The starting design was an antibody Fv that sat against two helical stretches and the neighbouring loops of its target, 5-carboxymethyl-2-hydroxymuconate isomerase from Limnohabitans. All structures and binding outcomes described here were computed, and none was checked by experiment.

Target sequence: MPHLIIQYTAQLDAETDMGELCQTLSDTMLAAKHPDGQAVFPIGATRVLAFATTHAVIADGSGDYAYVYLNFRVAKGRTPEMIAQVGQSLLTATQAHFAEVFAQRPIGITLQIDEGHEVFNAVHNNLHPLFNKP

Starting design: VH: QVQLVQSGAEVKKPGSSVKVSCKASGGSYKYNVDSWVRQAPGQGLEYLGWISAEYDVAKYNEKFKGRVTITADKSTSTAYMELSSLRSEDTAVYYCAREVFIPEEEGTEWYWGQGTMVTVSS VL: DVVMTQSPLSLPVTLGQPASISCRSSQSVLTTNGYNRLYWFQQRPGQSPRRLIYKGSNRASGVPDRFSGSGSGTDFTLKISRVEAEDVGVYYCMQNRRFPRTFGQGTKLEIK

Computed backbone of the complex, before any changes:
Amino acid sequence: MPHLIIQYTAQLDAETDMGELCQTLSDTMLAAKHPDGQAVFPIGATRVLAFATTHAVIADGSGDYAYVYLNFRVAKGRTPEMIAQVGQSLLTATQAHFAEVFAQRPIGITLQIDEGHEVFNAVHNNLHPLFNKP
Amino acid sequence: QVQLVQSGAEVKKPGSSVKVSCKASGGSYKYNVDSWVRQAPGQGLEYLGWISAEYDVAKYNEKFKGRVTITADKSTSTAYMELSSLRSEDTAVYYCAREVFIPEEEGTEWYWGQGTMVTVSS
Amino acid sequence: DVVMTQSPLSLPVTLGQPASISCRSSQSVLTTNGYNRLYWFQQRPGQSPRRLIYKGSNRASGVPDRFSGSGSGTDFTLKISRVEAEDVGVYYCMQNRRFPRTFGQGTKLEIK
């Protein structure tokens, strides 16, 4: 249910560690807590997937421009305040990860969070049993 | 235009620590990092690491990891580099430099401080 | 780390004559879209370094046109078409393609 998709221009693989970003953002999601201290996102449903572009044109295509598009899809049922807090935490972690790159080259970041309105939703995995142990 | 003013020269004993300050004035701190570079007498330039004061994140050259700490104070526009467990080989001029993205160049300018001589007498 | 190798390390030059400094990197500093992450810095005696060239060949603002940079990938050259007395100092190439930033050993330019 909570899954974060990152689409990024491929040159960034030589400029930063996109795998490290995925781990940092996963940690950020798993660290999110409700006021009562309970986790906002179940471990077994949490995933961060990053995809380097095969082809990209950023802006007018006139230069060597980089871009990172982060789309975080969440199920309904969380407050707008919780979603905003999670969004800010993910944005801050992403900005920190790219701080050096922003000093070196043209780059853009967009983070969006969408609430799911699935007409159909099915889950089939053996991941949840790994994290629901006594 | 960015100006960087560093703290004064220091004489230190082996095994001690030194903390060098670097105060920035002018320009914007948006889209930049503050870097530290040293130059031993008669030697070339050696990179220590950088900090983003905006996001409070730093990255260190692995050669110095464990001995160097880079911090920043946004309220005073000042960055700090602390080097611990000093040895005679650490005798050098320590520079701060602000790496600033320049949109017109689509590249980076480097604004250097005046340097701080740190002498570790054995 | 990317190793930057400069040649020569000492460069005595007669006033008004050209000077040429070579820089070689152990790995390409060229990005996939054709930009070299290669800088040249000048350090005059007793002064902090200053940027002369960025992207391998672009002259920084305020740098005299007698300075030029060329090359791509792993091999770069800084040229001074006619050396002036104010050009005395140490010249460094630096790569910013991969962390950590690394510098060449420096080339000390002197007037004969």

Residues are numbered sequentially along each chain, without an antibody numbering scheme, and binder residues are marked VH or VL.

VH covered the target helix running through Gln95 to Gln104. VH Tyr55 and Val57 lay against target Ala96, VH Trp50 hydrogen-bonded to target Glu100, and VH Tyr31 and Val33 met target Phe102 and Ala103, respectively. CDR-H3 reached past the end of the helix to target Pro106 and Tyr65. VL made mostly polar contacts, including salt bridges from VL Arg37 to target Glu15 and from VL Arg101 to target Glu100. Each variant was compared with the reference, meaning the best design up to that point, beginning with this one.

## Glutamate in place of VH Phe101

Glutamate in place of VH Phe101 was predicted to weaken binding greatly. This CDR-H3 phenylalanine had rested on target Ala103, Arg105 and Pro106, where the helix gives way to a loop. The variant could not be placed reliably on the target, so its contacts were unknown. A nearby arginine can make an acid look attractive, but the patch probably depended on a broad nonpolar face to cover the alanine and proline.

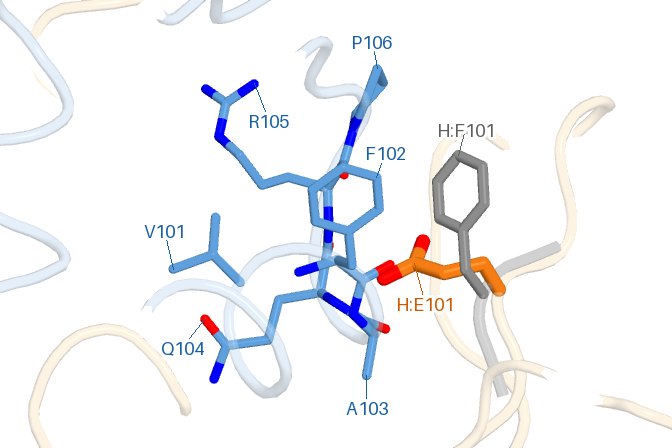
Glutamate (orange) in place of VH Phe101 (gray), with the variant laid onto the reference pose beside target residues (blue) including Ala103, Arg105 and Pro106. Only one of the repeated predictions is pictured each time, with dashes for its possible hydrogen bonds; the discussion ignores those that don't recur across predictions.

## Histidine in place of VL Arg101

With histidine in place of VL Arg101, in CDR-L3, computed binding went down. The salt bridge to target Glu100 gave way to hydrogen bonds with target Glu100 and Gln104, while VH Val33 shifted from target Ala103 to Ala99 and Glu100. Histidine is shorter than arginine and mostly uncharged at neutral pH, so its hydrogen bonds were probably an incomplete substitute for the charge pair.

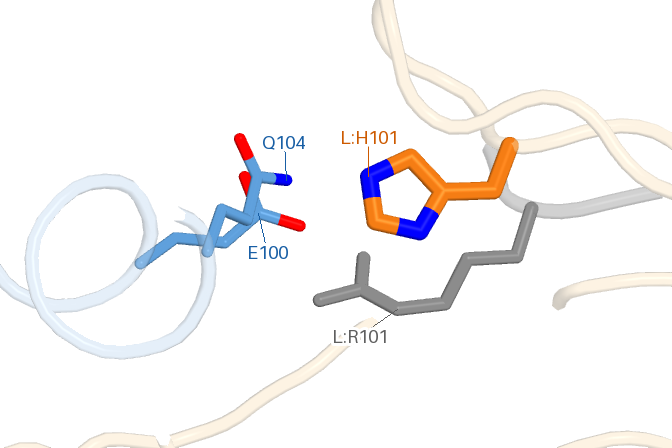
Histidine in place of VL Arg101, with target Glu100 and Gln104.

## Arginine in place of VH Ser52

Arginine in place of VH Ser52 made a much poorer predicted binder. The CDR-H2 serine had only grazed target Ala99, and no dependable pose emerged for the variant. A light contact need not mean spare room: a long, charged side chain may have been hard to accommodate so close to the helix.

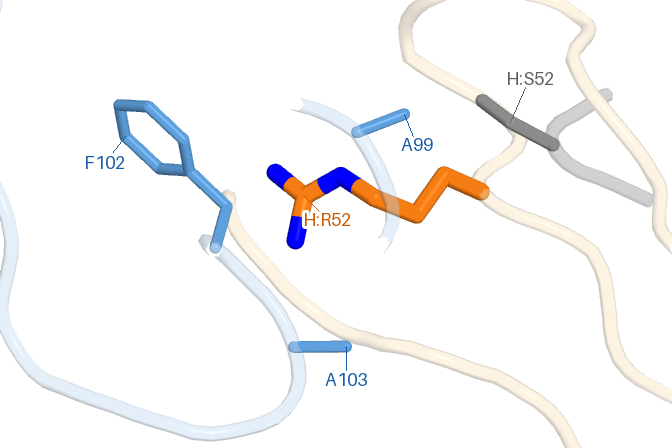
Arginine in place of VH Ser52, with target Ala99, Phe102 and Ala103.

## Arginine in place of VH Trp50, methionine in place of VH Glu106

A variant combining arginine in place of VH Trp50 with methionine in place of VH Glu106 underperformed badly in silico. The CDR-H2 tryptophan had both lain against target Glu100 and hydrogen-bonded to it. The CDR-H3 glutamate had done the same with target Tyr65 and also touched Pro106. The new complex was too uncertain to interpret, and because the mutations came together, the loss could not be assigned to either.

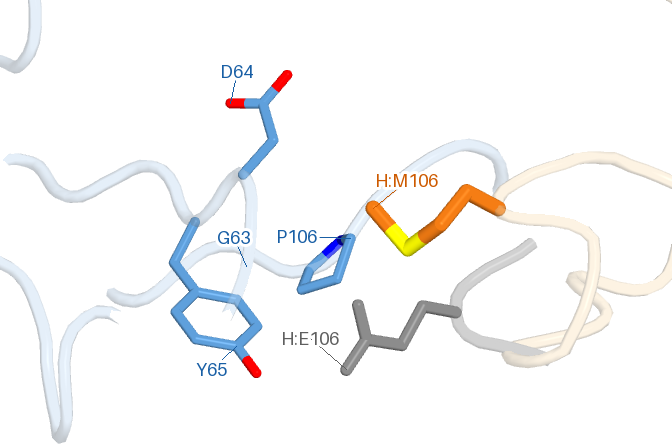
Methionine in place of VH Glu106, with target Gly63, Asp64, Tyr65 and Pro106.

## Asparagine in place of VL Arg37

Asparagine in place of VL Arg37 was inferior by the score. From CDR-L1, the arginine had formed a salt bridge with target Glu15 and a hydrogen bond with Gln104, although it lay near the like charge of target Arg105. Asparagine kept no lasting contact, and VL Tyr35 also came away from target Asp64. Arginine's reach and charge were apparently worth more than any repulsion it incurred.

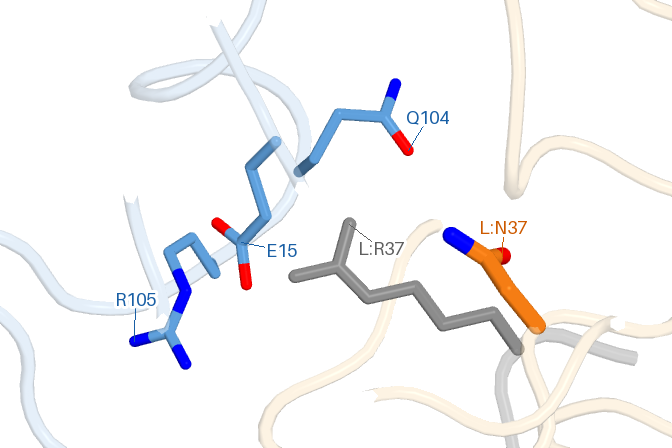
Asparagine in place of VL Arg37, with target Glu15, Gln104 and Arg105.

## Lysine in place of VL Arg101

Lysine in place of VL Arg101 left computed binding essentially unchanged, and the reference kept its arginine. Lysine preserved the salt bridge to target Glu100, suggesting that a positive charge on a long side chain was what counted. VH Glu99 came close to the like-charged target Glu100, as it also had in the histidine variant, so that approach alone was unlikely to explain the histidine result.

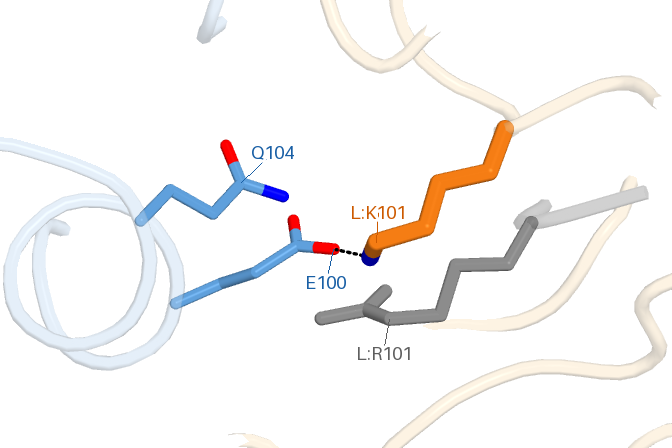
Lysine in place of VL Arg101, with target Glu100 and Gln104.

## Phenylalanine in place of VH Thr108

The variant with phenylalanine in place of VH Thr108 was about level with the reference by the score and was not kept. The CDR-H3 threonine had hydrogen-bonded to the backbone of target Ala103, whereas the ring leaned on target Gln104. Nonpolar contact may have offset the lost bond, but the binder also took a different pose, which made the exchange hard to judge.

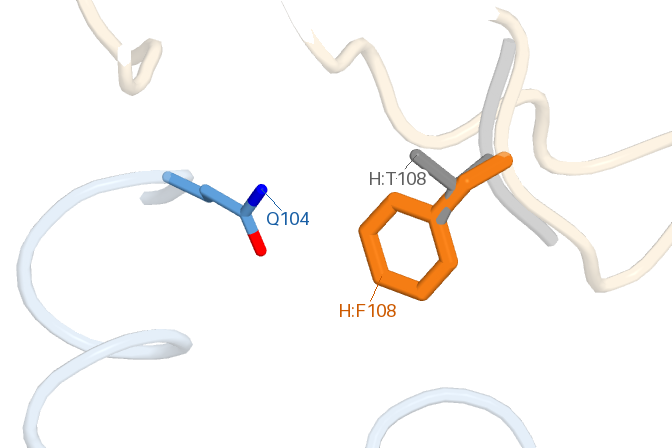
Phenylalanine in place of VH Thr108 near target Gln104, with the reference binder laid onto the new pose.

## Phenylalanine in place of VL Arg101

Computed binding went down sharply with phenylalanine in place of VL Arg101. The arginine had paired with target Glu100, and without it this variant found no trustworthy placement. The substitutions here suggested a consistent order: charged lysine was tolerated, polar histidine cost something, and a ring offering neither charge nor hydrogen bonds cost much more.

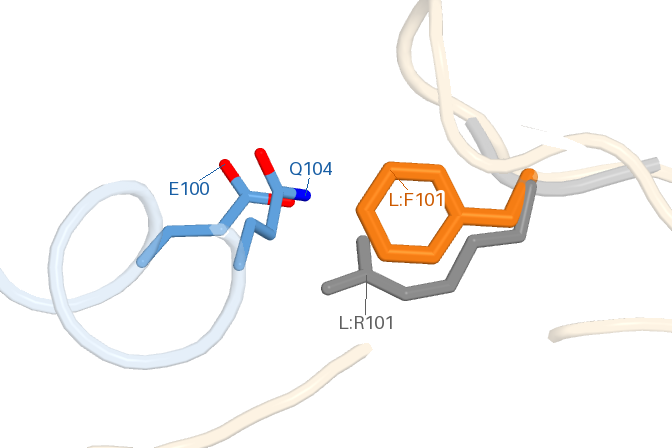
Phenylalanine in place of VL Arg101, laid onto the reference pose beside target Glu100 and Gln104.

## Alanine in place of VH Thr108

Alanine in place of VH Thr108 was predicted to strengthen binding, and this variant became the reference. Like phenylalanine, alanine gave up the hydrogen bond to the target Ala103 backbone and settled against Gln104. Target Gln104 gained a hydrogen bond from VH Glu99 and lost the one from VL Arg37, while VH Val33 gained contact with target Glu100. The threonine hydroxyl seemed dispensable, and a small methyl group may have let the surrounding residues fit more comfortably.

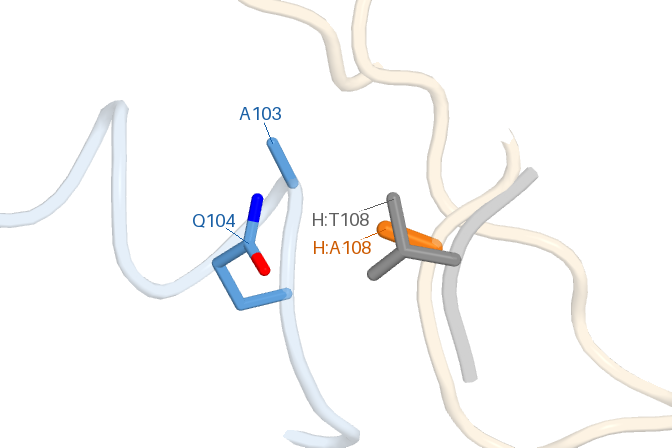
Alanine in place of VH Thr108, with target Ala103 and Gln104.

## Leucine in place of VL Arg97

Leucine in place of VL Arg97 gave a better predicted binder and was carried forward alongside VH Ala108. The CDR-L3 arginine had only brushed target Ala14, but leucine nestled against both Ala14 and Glu15. Despite the nearby acid, the arginine had made no salt bridge. A compact nonpolar side chain probably made better use of the alanine methyl and the aliphatic part of the glutamate.

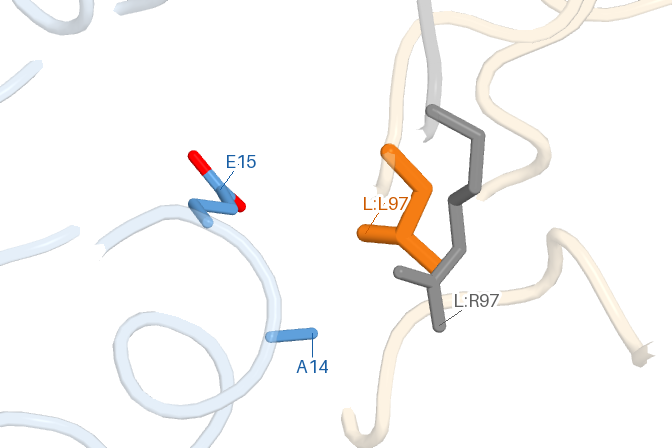
Leucine in place of VL Arg97, with target Ala14 and Glu15.

## Tyrosine in place of VH Val33

Tyrosine in place of VH Val33 was far inferior to the updated reference by the score. The CDR-H1 valine had sat on target Ala103. Tyrosine spread across target Glu100, Ala103 and Gln104 and hydrogen-bonded to the last, but VL Arg101 lost its packing against Glu100. The large ring may have crowded that important pairing, so a wider footprint did not bring a better predicted fit.

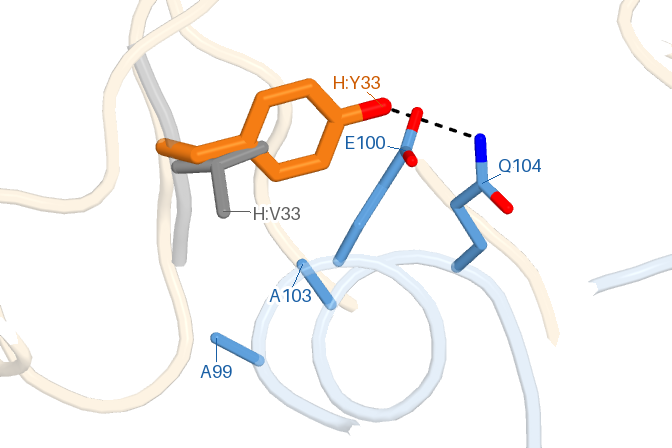
Tyrosine in place of VH Val33, with target Ala99, Glu100, Ala103 and Gln104.

## Histidine in place of VH Gly107

Histidine in place of VH Gly107 underperformed in silico. Both residues made only glancing contact with target Gln104, so the contacts did not explain the result. Glycine allows backbone angles that other residues resist, and CDR-H3 may have needed that freedom.

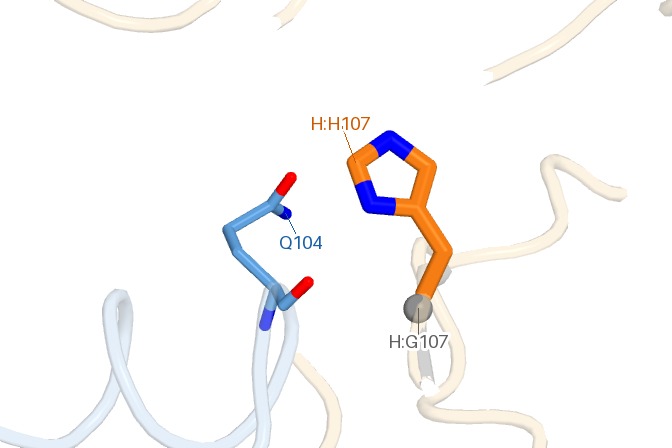
Histidine in place of VH Gly107, with target Gln104.

## Phenylalanine in place of VH Ser52

Putting phenylalanine in place of VH Ser52 was predicted to weaken binding severely. Where serine had scarcely reached target Ala99, the ring pressed on Gln95, Ala96 and Ala99. Other contacts rearranged: VH Val33 and Trp50 picked up target Ala99, VH Tyr55 lost it and gained target Thr92, and VH Phe101 lost its packing on target Ala103. Together with the arginine variant, this suggested that bulk at VH position 52 disturbed the seating of VH along the helix.

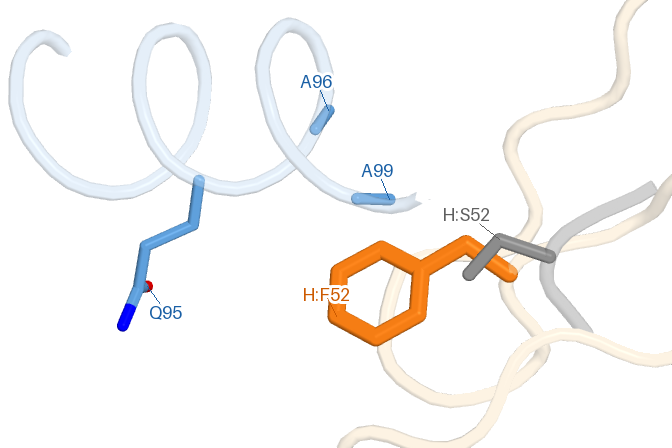
Phenylalanine in place of VH Ser52, with target Gln95, Ala96 and Ala99.

## Leucine in place of VH Gly107

With leucine in place of VH Gly107, the Fv was a far poorer predicted binder. Glycine's faint touch on target Gln104 disappeared, and leucine found no stable partner. VH Phe101 lost the backbone hydrogen bond it made to target Ala103 in the reference, and VH Glu106 no longer lay against target Tyr65 and Pro106. These losses along CDR-H3, like the histidine result, fitted the idea that glycine supported the loop's shape.

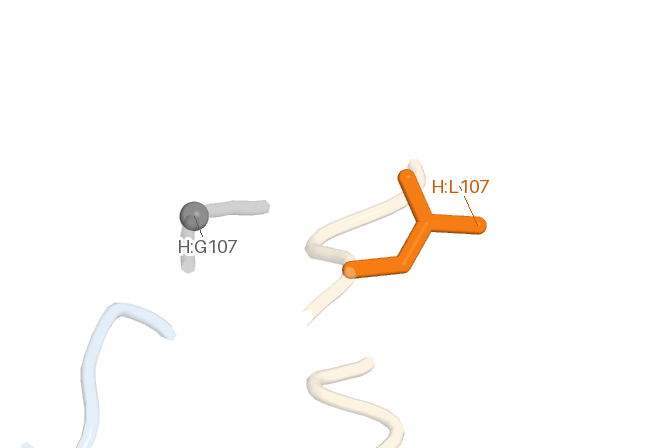
Leucine in place of VH Gly107, with the reference binder laid onto the new pose and no target residue near enough to be drawn.

## Tyrosine in place of VH Phe101

Computed binding went down with tyrosine in place of VH Phe101. Tyrosine kept the backbone hydrogen bond to target Ala103 and the contacts with Arg105 and Pro106, but it no longer packed against Ala103. The added hydroxyl may have nudged the ring out of position. The penalty was smaller than with glutamate, consistent with a preference for a nonpolar aromatic side chain.

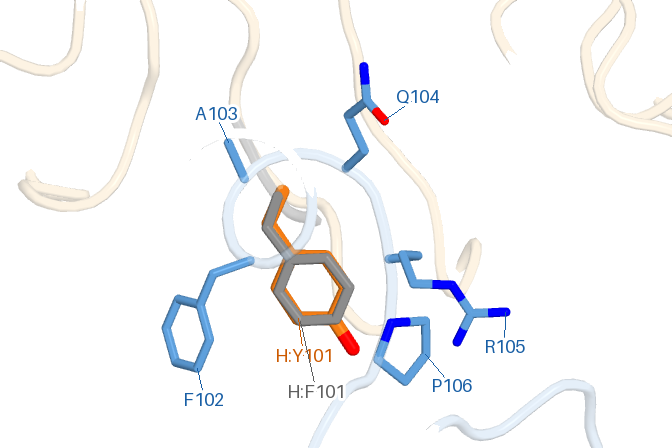
Tyrosine in place of VH Phe101, with target residues Phe102 through Pro106.

## Leucine in place of VH Asn32, valine in place of VH Glu99

Leucine in place of VH Asn32, together with valine in place of VH Glu99, outperformed the reference in silico, and both mutations were kept. Before and after, the CDR-H1 position only skimmed target Ala103, and the CDR-H3 position only skimmed Ala103 and Gln104. Target Glu100 even lost its hydrogen bond from VH Trp50 and its packing with VL Arg101, although the salt bridge remained. The contacts therefore did not account for the gain. Removing an acid near target Glu100 may have helped, as might better packing within the binder's loops, but neither mutation was tested alone.

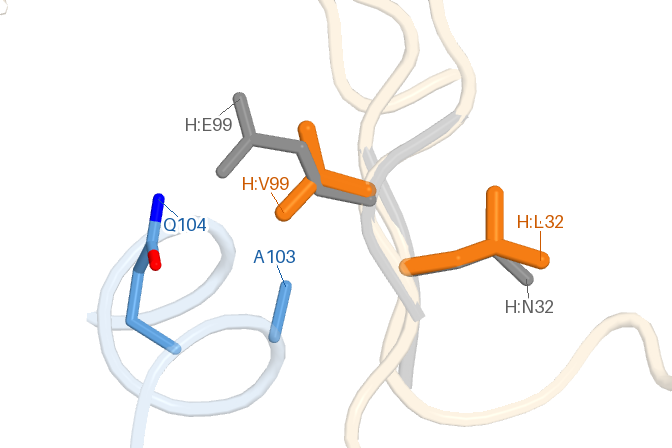
Valine in place of VH Glu99 and leucine in place of VH Asn32, with target Ala103 and Gln104.

## The final design and what the target favored

The best design overall carried VH Leu32, Val99 and Ala108, together with VL Leu97. It was a far better predicted binder than the start, and its interface was modelled with confidence.

Final design: VH: QVQLVQSGAEVKKPGSSVKVSCKASGGSYKYLVDSWVRQAPGQGLEYLGWISAEYDVAKYNEKFKGRVTITADKSTSTAYMELSSLRSEDTAVYYCARVVFIPEEEGAEWYWGQGTMVTVSS VL: DVVMTQSPLSLPVTLGQPASISCRSSQSVLTTNGYNRLYWFQQRPGQSPRRLIYKGSNRASGVPDRFSGSGSGTDFTLKISRVEAEDVGVYYCMQNLRFPRTFGQGTKLEIK

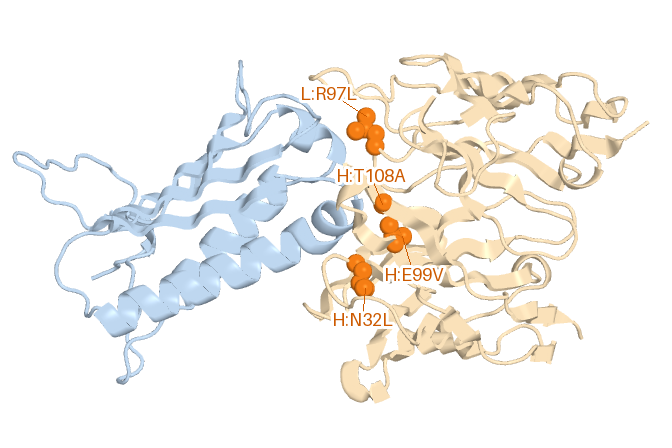
The whole final complex, with the target in pale blue, the binder in pale orange and the side chains that differ from the start as orange spheres.

The predictions favored long, positive side chains where they could pair with the target's acids: arginine or lysine at VL 101 for target Glu100, and arginine at VL 37 for target Glu15 and, in the final design, Asp64. Hydrogen bonds from VL Asn33, VL Asn96 and VH Glu106 to target Asp64, Gln104 and Tyr65, respectively, were present at both start and finish, though their separate value was not tested.

For the nonpolar contacts, the predictions favored phenylalanine at VH 101 over target Ala103 and Pro106, and leucine at VL 97 against target Ala14 and Glu15, with VH Tyr31, Trp50 and Tyr55 lining the main helix. Close to that helix they preferred small residues, namely VH Val33, Ser52, Gly107 and Ala108. VH Leu32 and Val99 were supported only as a pair. The changes to avoid, by these predictions, were removing the positive charge at VL 37 or 101, adding polarity at VH 101, and adding bulk at VH 33, 52 or 107, even where a larger side chain touched more of the target.